User: The target is a PIN domain-containing protein from a Flavobacteriales bacterium.

Target sequence: MMRVLVDSDVVIAAMAGNEDQSASSTVVMNALSAGAFTGLTTPILLANIMYILGNKWRVSRKYQDRPRVARAMNSLLPMFTLLPVNMADFYASLASEFADLEDAVQHSAAVHAGNVDAILTCNVKDYRTASLP

Starting nanobody, numbered sequentially along the chain: QVQLVESGGGLVQAGGSLRLSCAASESIFRSPDMGWFRQAPGPEREFVATIRSSDGSTYYRNSVKGRFTISRDNAKNTVYLQMNNMKPEDTAVYYCAAVAYAVIGRGGLPLYWGQGTQVTVSS

In silico complex, binder last:
Amino acid sequence: MMRVLVDSDVVIAAMAGNEDQSASSTVVMNALSAGAFTGLTTPILLANIMYILGNKWRVSRKYQDRPRVARAMNSLLPMFTLLPVNMADFYASLASEFADLEDAVQHSAAVHAGNVDAILTCNVKDYRTASLP
Amino acid sequence: QVQLVESGGGLVQAGGSLRLSCAASESIFRSPDMGWFRQAPGPEREFVATIRSSDGSTYYRNSVKGRFTISRDNAKNTVYLQMNNMKPEDTAVYYCAAVAYAVIGRGGLPLYWGQGTQVTVSS
Repeated sequence: MMRVLVDSDVVIAAMAGNEDQSASSTVVMNALSAGAFTGLTTPILLANIMYILGNKWRVSRKYQDRPRVARAMNSLLPMFTLLPVNMADFYASLASEFADLEDAVQHSAAVHAGNVDAILTCNVKDYRTASLP
Repeated sequence: QVQLVESGGGLVQAGGSLRLSCAASESIFRSPDMGWFRQAPGPEREFVATIRSSDGSTYYRNSVKGRFTISRDNAKNTVYLQMNNMKPEDTAVYYCAAVAYAVIGRGGLPLYWGQGTQVTVSS
């Protein structure tokens, strides 16, 4: 079974994308739910998903639609296995050639875990120089 | 529940051409990418080509560039692989796949597979 780190942009597209974006990412998320691969995430990716959905789903300019965000997160969390992120991952990110340091932290966490087969993202250019063991 | 069906495989002489078709269900055809993989006698399926659903951009294994062309017909939910100037080393079972964006490894993450179609290139 392939173990795949799923970037937040894929999840957000499925949950909150326009009709075209949602259709494509929904195929991915349905395959994950059906066990086509083992889905991995990180605390940083989950926090990012929650933050973005909270900004997209509002009941007013002041308040997020917290119940809607909570329902989405409750449906998502069981689909994933959590990878830890350590301080060493941040130091590795700062030493890397990644243009986006946050992406570099996720990549470092995947390398650190040692059993991640692929990283799934809409932003392929940021990972062109990356490798996994 | 067959979601991807390949057709068009067969026997062809070296230097010849063959066109494979892959009929997909409406939902699966909306995958981020659609692609072709192949398996010769041996343990691994290898990437051949992908086509992106969003913009039609294509990516090919180096050994088939210039000889193979992937295309899609959105009205028919069908993906094609046109194989020209075929060589004995192209002999394999060819699989259609729905593919997700993957940045490391085999040119994509296959999500769903067809049953495969045999292609044999004789000397």

Expert: However plausible they seem, the structures and binding effects described here are computed predictions, not measurements.

User: Can the mutant with binder swaps Ala102→Gly and Tyr112→Arg out-bind the starting nanobody?

Expert: No, it is predicted to fall far short. In the starting CDR3 loop, Ala102 grazes target Ala118, Ile119 and Leu120, while Tyr112 rests on target Ala31. The mutant has no reliable pose. A floppier loop or a charge beside a nonpolar patch could be responsible.

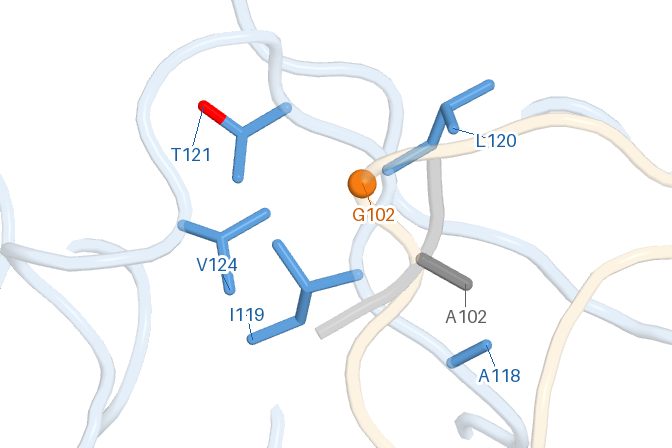
Binder Ala102→Gly near target Ala118, Ile119 and Leu120, with the old side chain gray, the new residue orange and the target blue. Here and below, any dashes link polar atoms that lie close in one sampled model; the description keeps to bonds found in a majority of the models.

User: What's the binding outcome of Ile28→Thr with Tyr101→His?

Expert: A large predicted reduction. Binder Ile28, in CDR1, has no consistent target contact, while Tyr101 lies against target Cys122. Both swaps shed hydrophobic surface, but the mutant cannot be placed with confidence, and neither can be singled out.

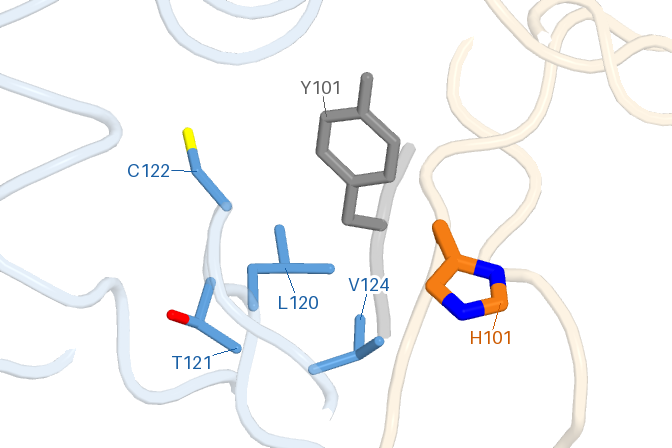
Binder Tyr101→His near target Leu120, Thr121, Cys122 and Val124.

User: Do Ala102→Val and Ile104→Ser reduce affinity for the target?

Expert: No, they raise predicted affinity, and this mutant becomes the current lead. Binder Val102 settles against target Ala118 and Leu120, which alanine only grazes, and Tyr101 gains target Val124. Ser104 gives up isoleucine's contacts with target Ile119, Ala130, Ser131 and Leu132, and just brushes Asp117. Valine's snugger fit may outweigh that loss, though either swap could supply the gain.

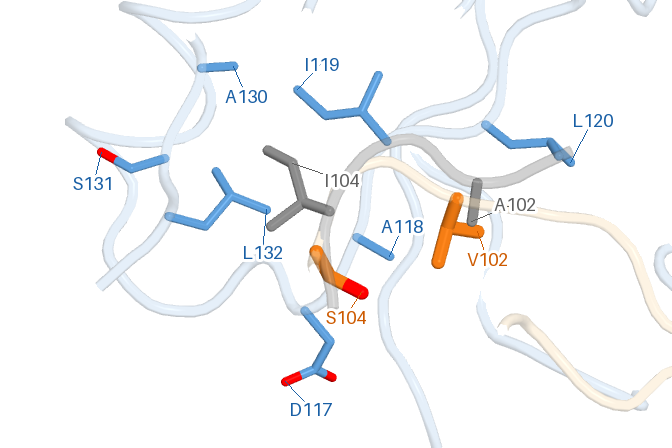
Binder Ala102→Val and Ile104→Ser near target Asp117 to Leu120 and Ala130 to Leu132.

User: Do Arg30→Asn and Pro32→Lys undermine what the current lead does well?

Expert: Yes, they badly undermine predicted binding. In the lead, Arg30 meets target Ala23, and Pro32 sits on Ser24 and Val28 of the same target helix. No dependable pose emerges for the mutant. A long, charged lysine may suit that surface poorly, but Asn30 could also contribute.

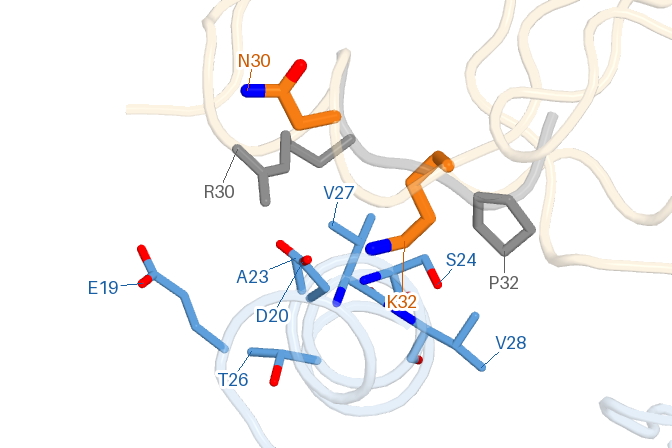
Binder Arg30→Asn and Pro32→Lys, overlaid on the earlier pose, near target Ala23, Ser24, Val27 and Val28.

User: Is binding lower or higher after Ser31→Leu?

Expert: Much lower, by prediction. Binder Ser31 lies against target Val27, and with leucine the binder's placement becomes uncertain. This lone swap suggests that a bulky side chain fits poorly so close to the helix.

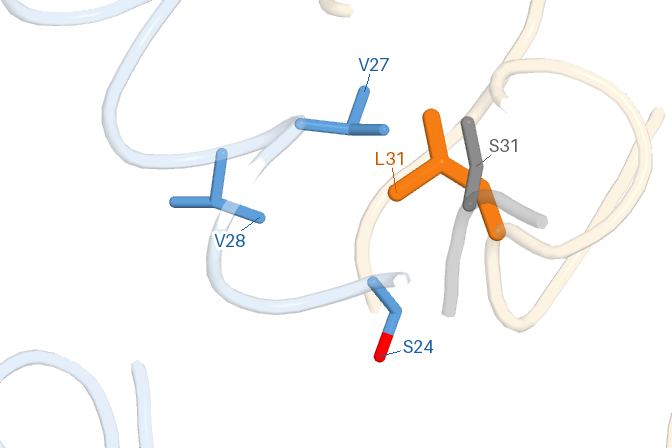
Binder Ser31→Leu near target Ser24, Val27 and Val28.

User: Can the mutant with Pro32→Val and Val102→Ala out-bind the current lead?

Expert: No, it ties in the predictions, so the lead stays. Binder Val32 keeps target Ser24 and trades Val28 for Val27, while Ala102 lets go of target Ala118 and Leu120. Binder Ile28 and Ser31 take over target Val27 and Ala23 from binder Tyr112 and Arg30, respectively. The swaps may each be neutral or may offset one another.

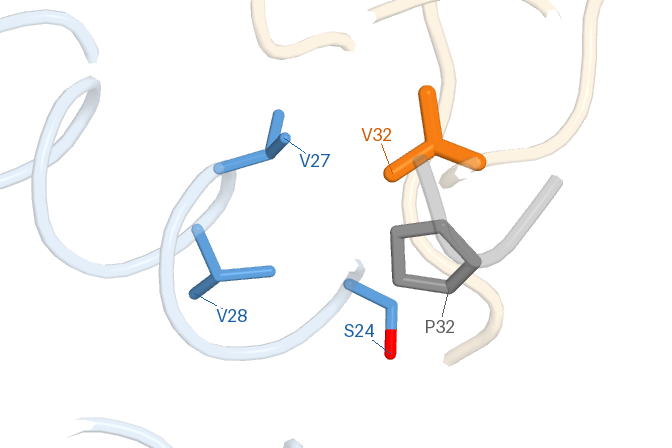
Binder Pro32→Val near target Ser24, Val27 and Val28.

User: What's the binding outcome of Ser31→Leu with Val99→Ser?

Expert: A steep predicted reduction. The lead's Ser31 touches target Val27, whereas its Val99 has no stable target partner. The mutant yields no trustworthy pose. Leu31 is damaging by itself, and Ser99 does not rescue it.

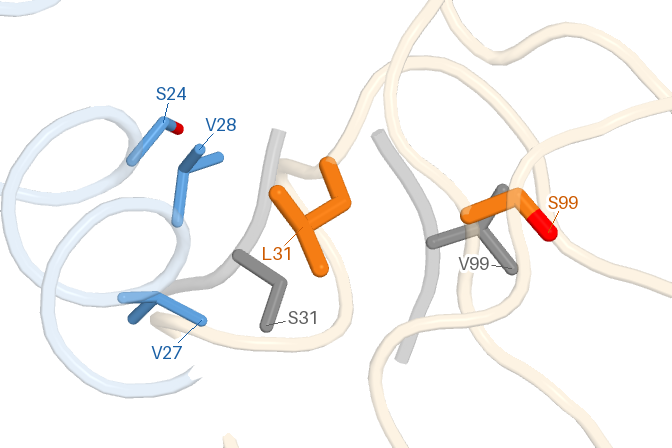
Binder Ser31→Leu and Val99→Ser with target Ser24, Val27 and Val28.

User: Does Pro32→Tyr reduce the binder's affinity?

Expert: Yes, it sharply reduces predicted affinity. The binder's compact proline fits against target Ser24 and Val28, while the tyrosine mutant finds no convincing placement. The aromatic ring is probably too large for this spot on the helix.

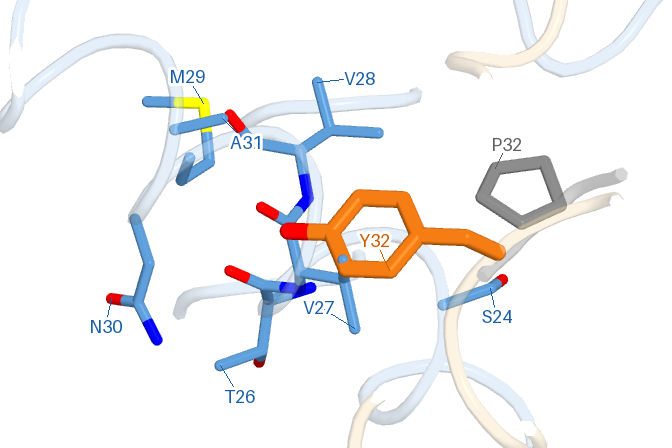
Binder Pro32→Tyr, overlaid on the earlier pose, near target Ser24, Val27, Val28 and Ala31.

User: Do Ser31→Gly and Ala100→Pro undermine the current lead?

Expert: Yes, modelled binding suffers greatly. In the lead, Ser31 meets target Val27, and Ala100 skims target Val28 and Leu120. The mutant's contacts are uncertain. Glycine loosens a backbone and proline constrains it, so either might distort its loop.

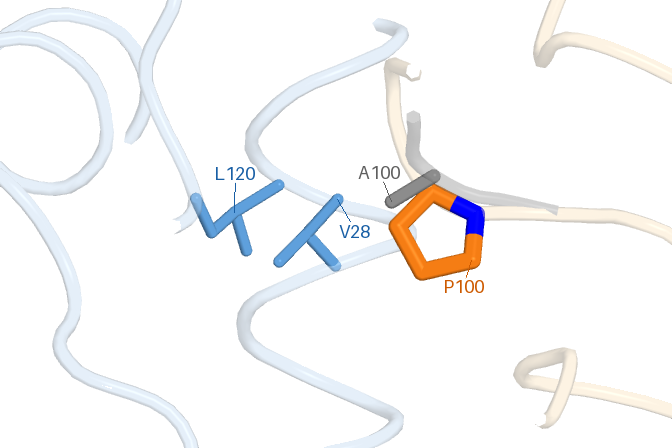
Binder Ala100→Pro, overlaid on the earlier pose, near target Val28 and Leu120.

User: Is binding lower or higher after Val102→Phe and Leu109→Phe?

Expert: Far lower, as computed. Binder Phe102 keeps target Ala118 but loses Leu120, and Phe109 keeps target Met2 and Phe37 but loses Val4. Both positions remain hydrophobic, which suggests that shape matters: rigid rings may follow these target strands less closely than branched aliphatic side chains do.

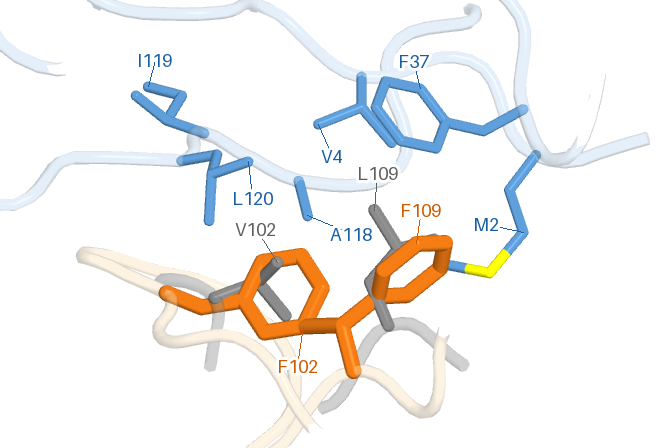
Binder Val102→Phe and Leu109→Phe near target Met2, Val4, Phe37, Ala118 and Leu120.

User: Can the mutant with Pro32→Val and Tyr101→Arg out-bind the current lead?

Expert: Yes, it is predicted to, and both swaps carry forward. Binder Val32 keeps target Ser24 and shifts from Val28 to Val27. Arg101 gives up tyrosine's contact with target Val124 and only brushes Leu120. Binder Ile28 gains target Val27 and Ser104 gains target Ala118, while binder Arg30 and Tyr112 lose target Ala23 and Val27, respectively. This reshuffling offers no clear explanation for the gain.

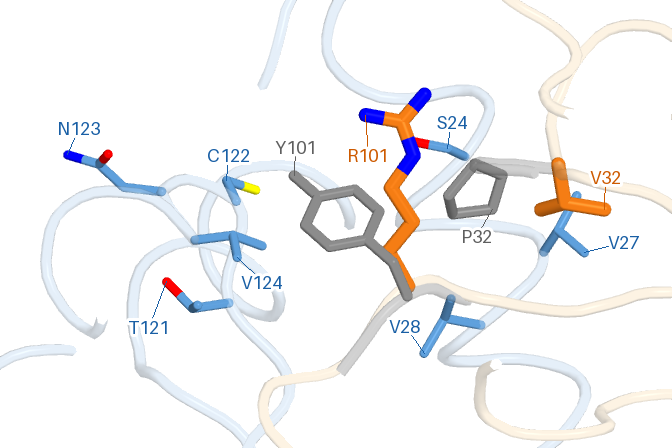
Binder Pro32→Val and Tyr101→Arg near target Ser24, Val27, Val28 and Thr121 to Val124.

User: What's the binding outcome of Ser31→Asn with Val102→Arg?

Expert: A large reduction in expected binding. Binder Asn31 adds target Ser24 to serine's contact with Ala23, but Arg102 retains only target Ala118, losing Ile119 and Leu120. Binder Leu109 picks up target Leu120, and Ser104 loses target Ala118. A long, charged residue on a nonpolar strand is a plausible cause, though Asn31 may share the blame.

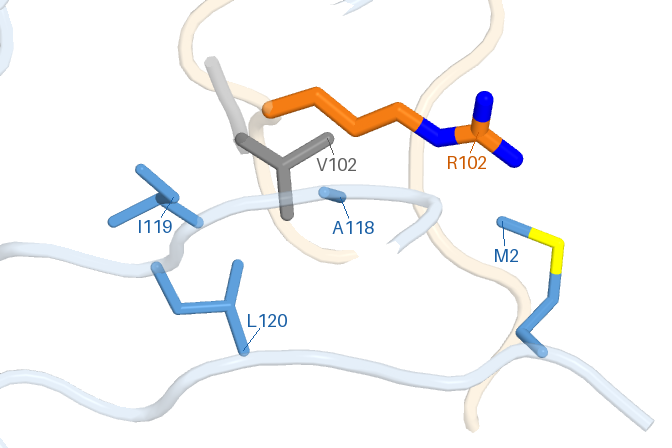
Binder Val102→Arg near target Met2, Ala118, Ile119 and Leu120.

User: Do Ile28→Met and Ala100→Val reduce affinity?

Expert: Yes, predicted affinity drops a long way. Binder Val100 presses on target Val28 and Leu120, which alanine merely skims, but Met28 loses target Val27. Binder Val102 also loses target Leu120, and Ser104 loses target Ala118. Extra bulk at 100 may lift neighboring CDR3 residues away, although the loss at 28 could matter too.

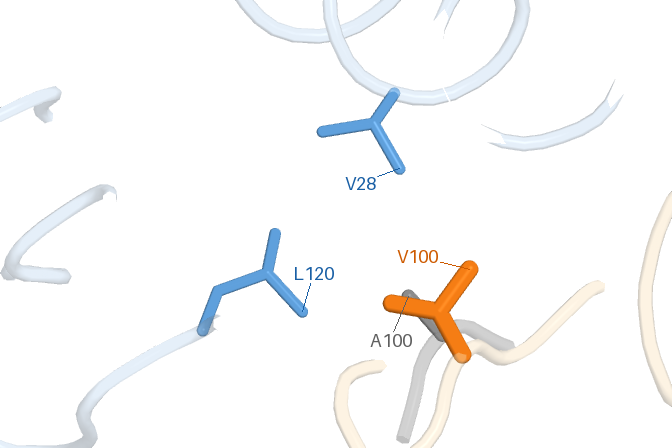
Binder Ala100→Val near target Val28 and Leu120.

User: Does Val32→Pro undermine what the current lead does well?

Expert: No, it keeps pace in the predictions, and the lead retains valine. Binder Pro32 touches target Val28 instead of Ser24 and Val27. Binder Arg30 regains target Ala23, while binder Ser31 and Tyr112 replace Ile28 against target Val27. Since either residue serves at 32, the earlier paired gain probably owes more to Arg101.

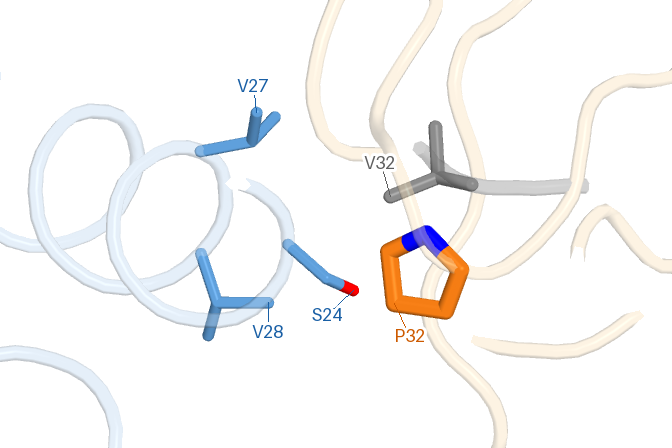
Binder Val32→Pro near target Ser24, Val27 and Val28.

User: Is binding lower or higher after Leu111→Asp and Tyr112→Asp?

Expert: It is predicted to be much lower. The lead's Leu111 nestles among target Val28, Ala31 and Phe37, with its Tyr112 also on Ala31. The mutant has no credible pose. Burying carboxylates against this nonpolar patch would likely strip their water without offering partners in return.

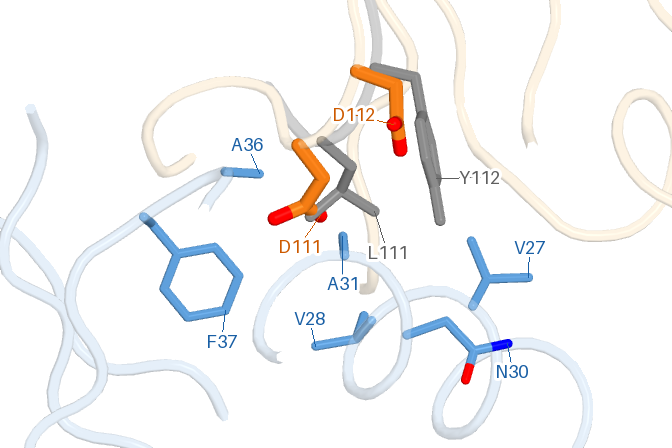
Binder Leu111→Asp and Tyr112→Asp, overlaid on the earlier pose, near target Val28, Ala31 and Phe37.

User: Can the Ser104→Arg mutant out-bind the current lead?

Expert: No, the prediction is a tie, so serine stays. Binder Ser104 rests on target Ala118, whereas arginine reaches target Leu132, lying against it and hydrogen bonding to its backbone. That bond may only repay the lost contact and the cost of ordering a long side chain.

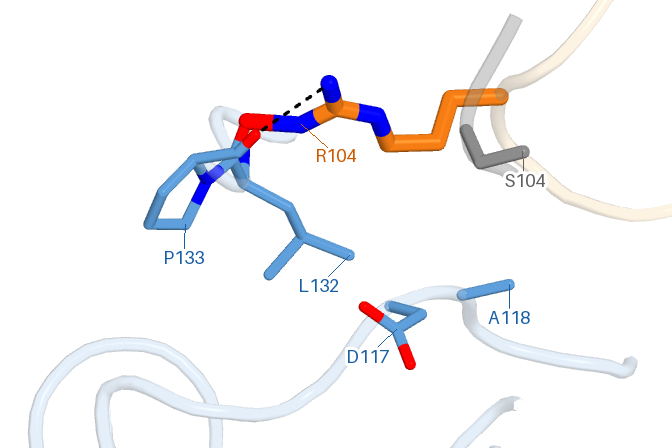
Binder Ser104→Arg near target Asp117, Ala118, Leu132 and Pro133.

User: What's the binding outcome of Gly108→Tyr?

Expert: A predicted improvement, making this mutant the current lead. Binder Gly108 has no lasting target contact, while tyrosine lightly touches target Met2, and binder Ser31 gains target Ser24. These small changes hardly explain the result. Replacing a flexible glycine might steady CDR3 beside binder Leu109.

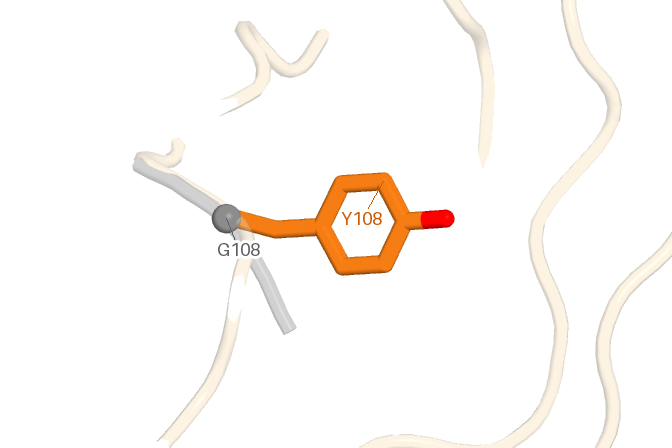
Binder Gly108→Tyr, with no target residue close enough to be drawn.

User: Do Asp33→Asn and Val102→Leu reduce affinity?

Expert: Yes, computed affinity falls greatly. Neither residue at binder position 33 holds a target contact. Leu102 keeps target Ala118 but loses Ile119 and Leu120, and binder Ser104 slips off target Ala118. Leucine may be too long to sit as valine does, though removing the charge at 33 could act indirectly.

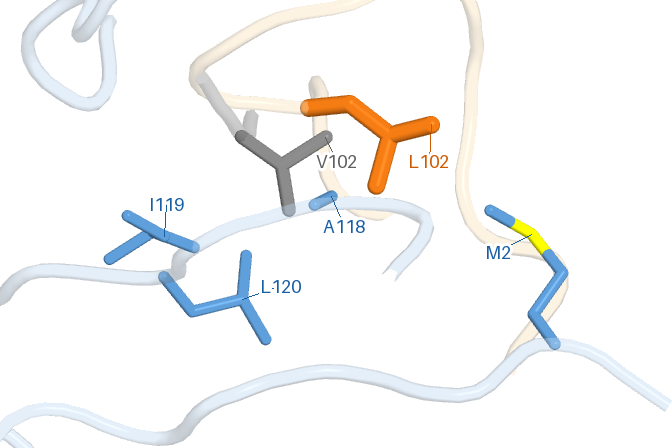
Binder Val102→Leu near target Met2, Ala118, Ile119 and Leu120.

User: Which design is best overall?

Expert: The lead carrying Pro32→Val, Tyr101→Arg, Ala102→Val, Ile104→Ser and Gly108→Tyr. It is predicted to bind far better than the starting nanobody, with a confidently modelled interface.

Final sequence: QVQLVESGGGLVQAGGSLRLSCAASESIFRSVDMGWFRQAPGPEREFVATIRSSDGSTYYRNSVKGRFTISRDNAKNTVYLQMNNMKPEDTAVYYCAAVARVVSGRGYLPLYWGQGTQVTVSS

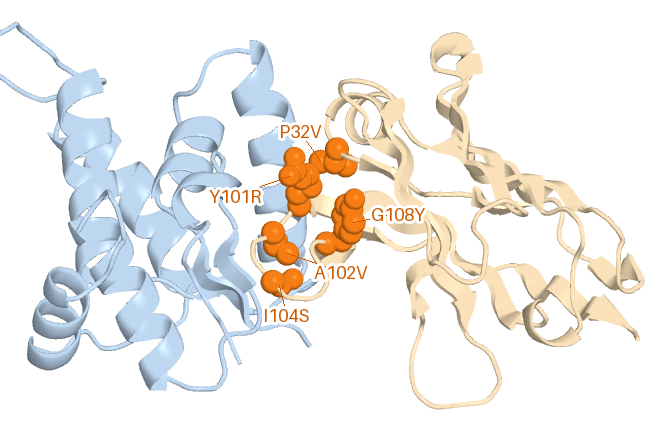
The whole final complex, with the target pale blue, the binder pale orange and side chains that differ from the start as orange spheres.

User: What does this target want from a binder?

Expert: The predictions favor a closely fitting, largely nonpolar CDR3. Binder Val102 covers the target strand from Ala118 to Leu120. Its neighbor Val103, never swapped, forms a backbone hydrogen bond with target Ile119 and touches target Val124 and Tyr127. Binder Leu109 covers target Met2, Val4 and Phe37, and Leu111 covers target Val28, Ala31 and Phe37. Binder Tyr112 rests on target Ala31 and hydrogen bonds to its backbone.

Against the target helix at Ser24 and Val27, they favor compact CDR1 residues: serine at 31 and valine or proline at 32. Binder position 104 accepts serine or arginine, and Tyr108 and probably Arg101 help despite little direct contact.

The clearest things to avoid are leucine at binder position 31 and tyrosine at 32. With less certainty, because those swaps come in pairs, the predictions also disfavor glycine or anything larger than valine at 102, proline or valine at 100, phenylalanine at 109, and negative charges at 111 and 112.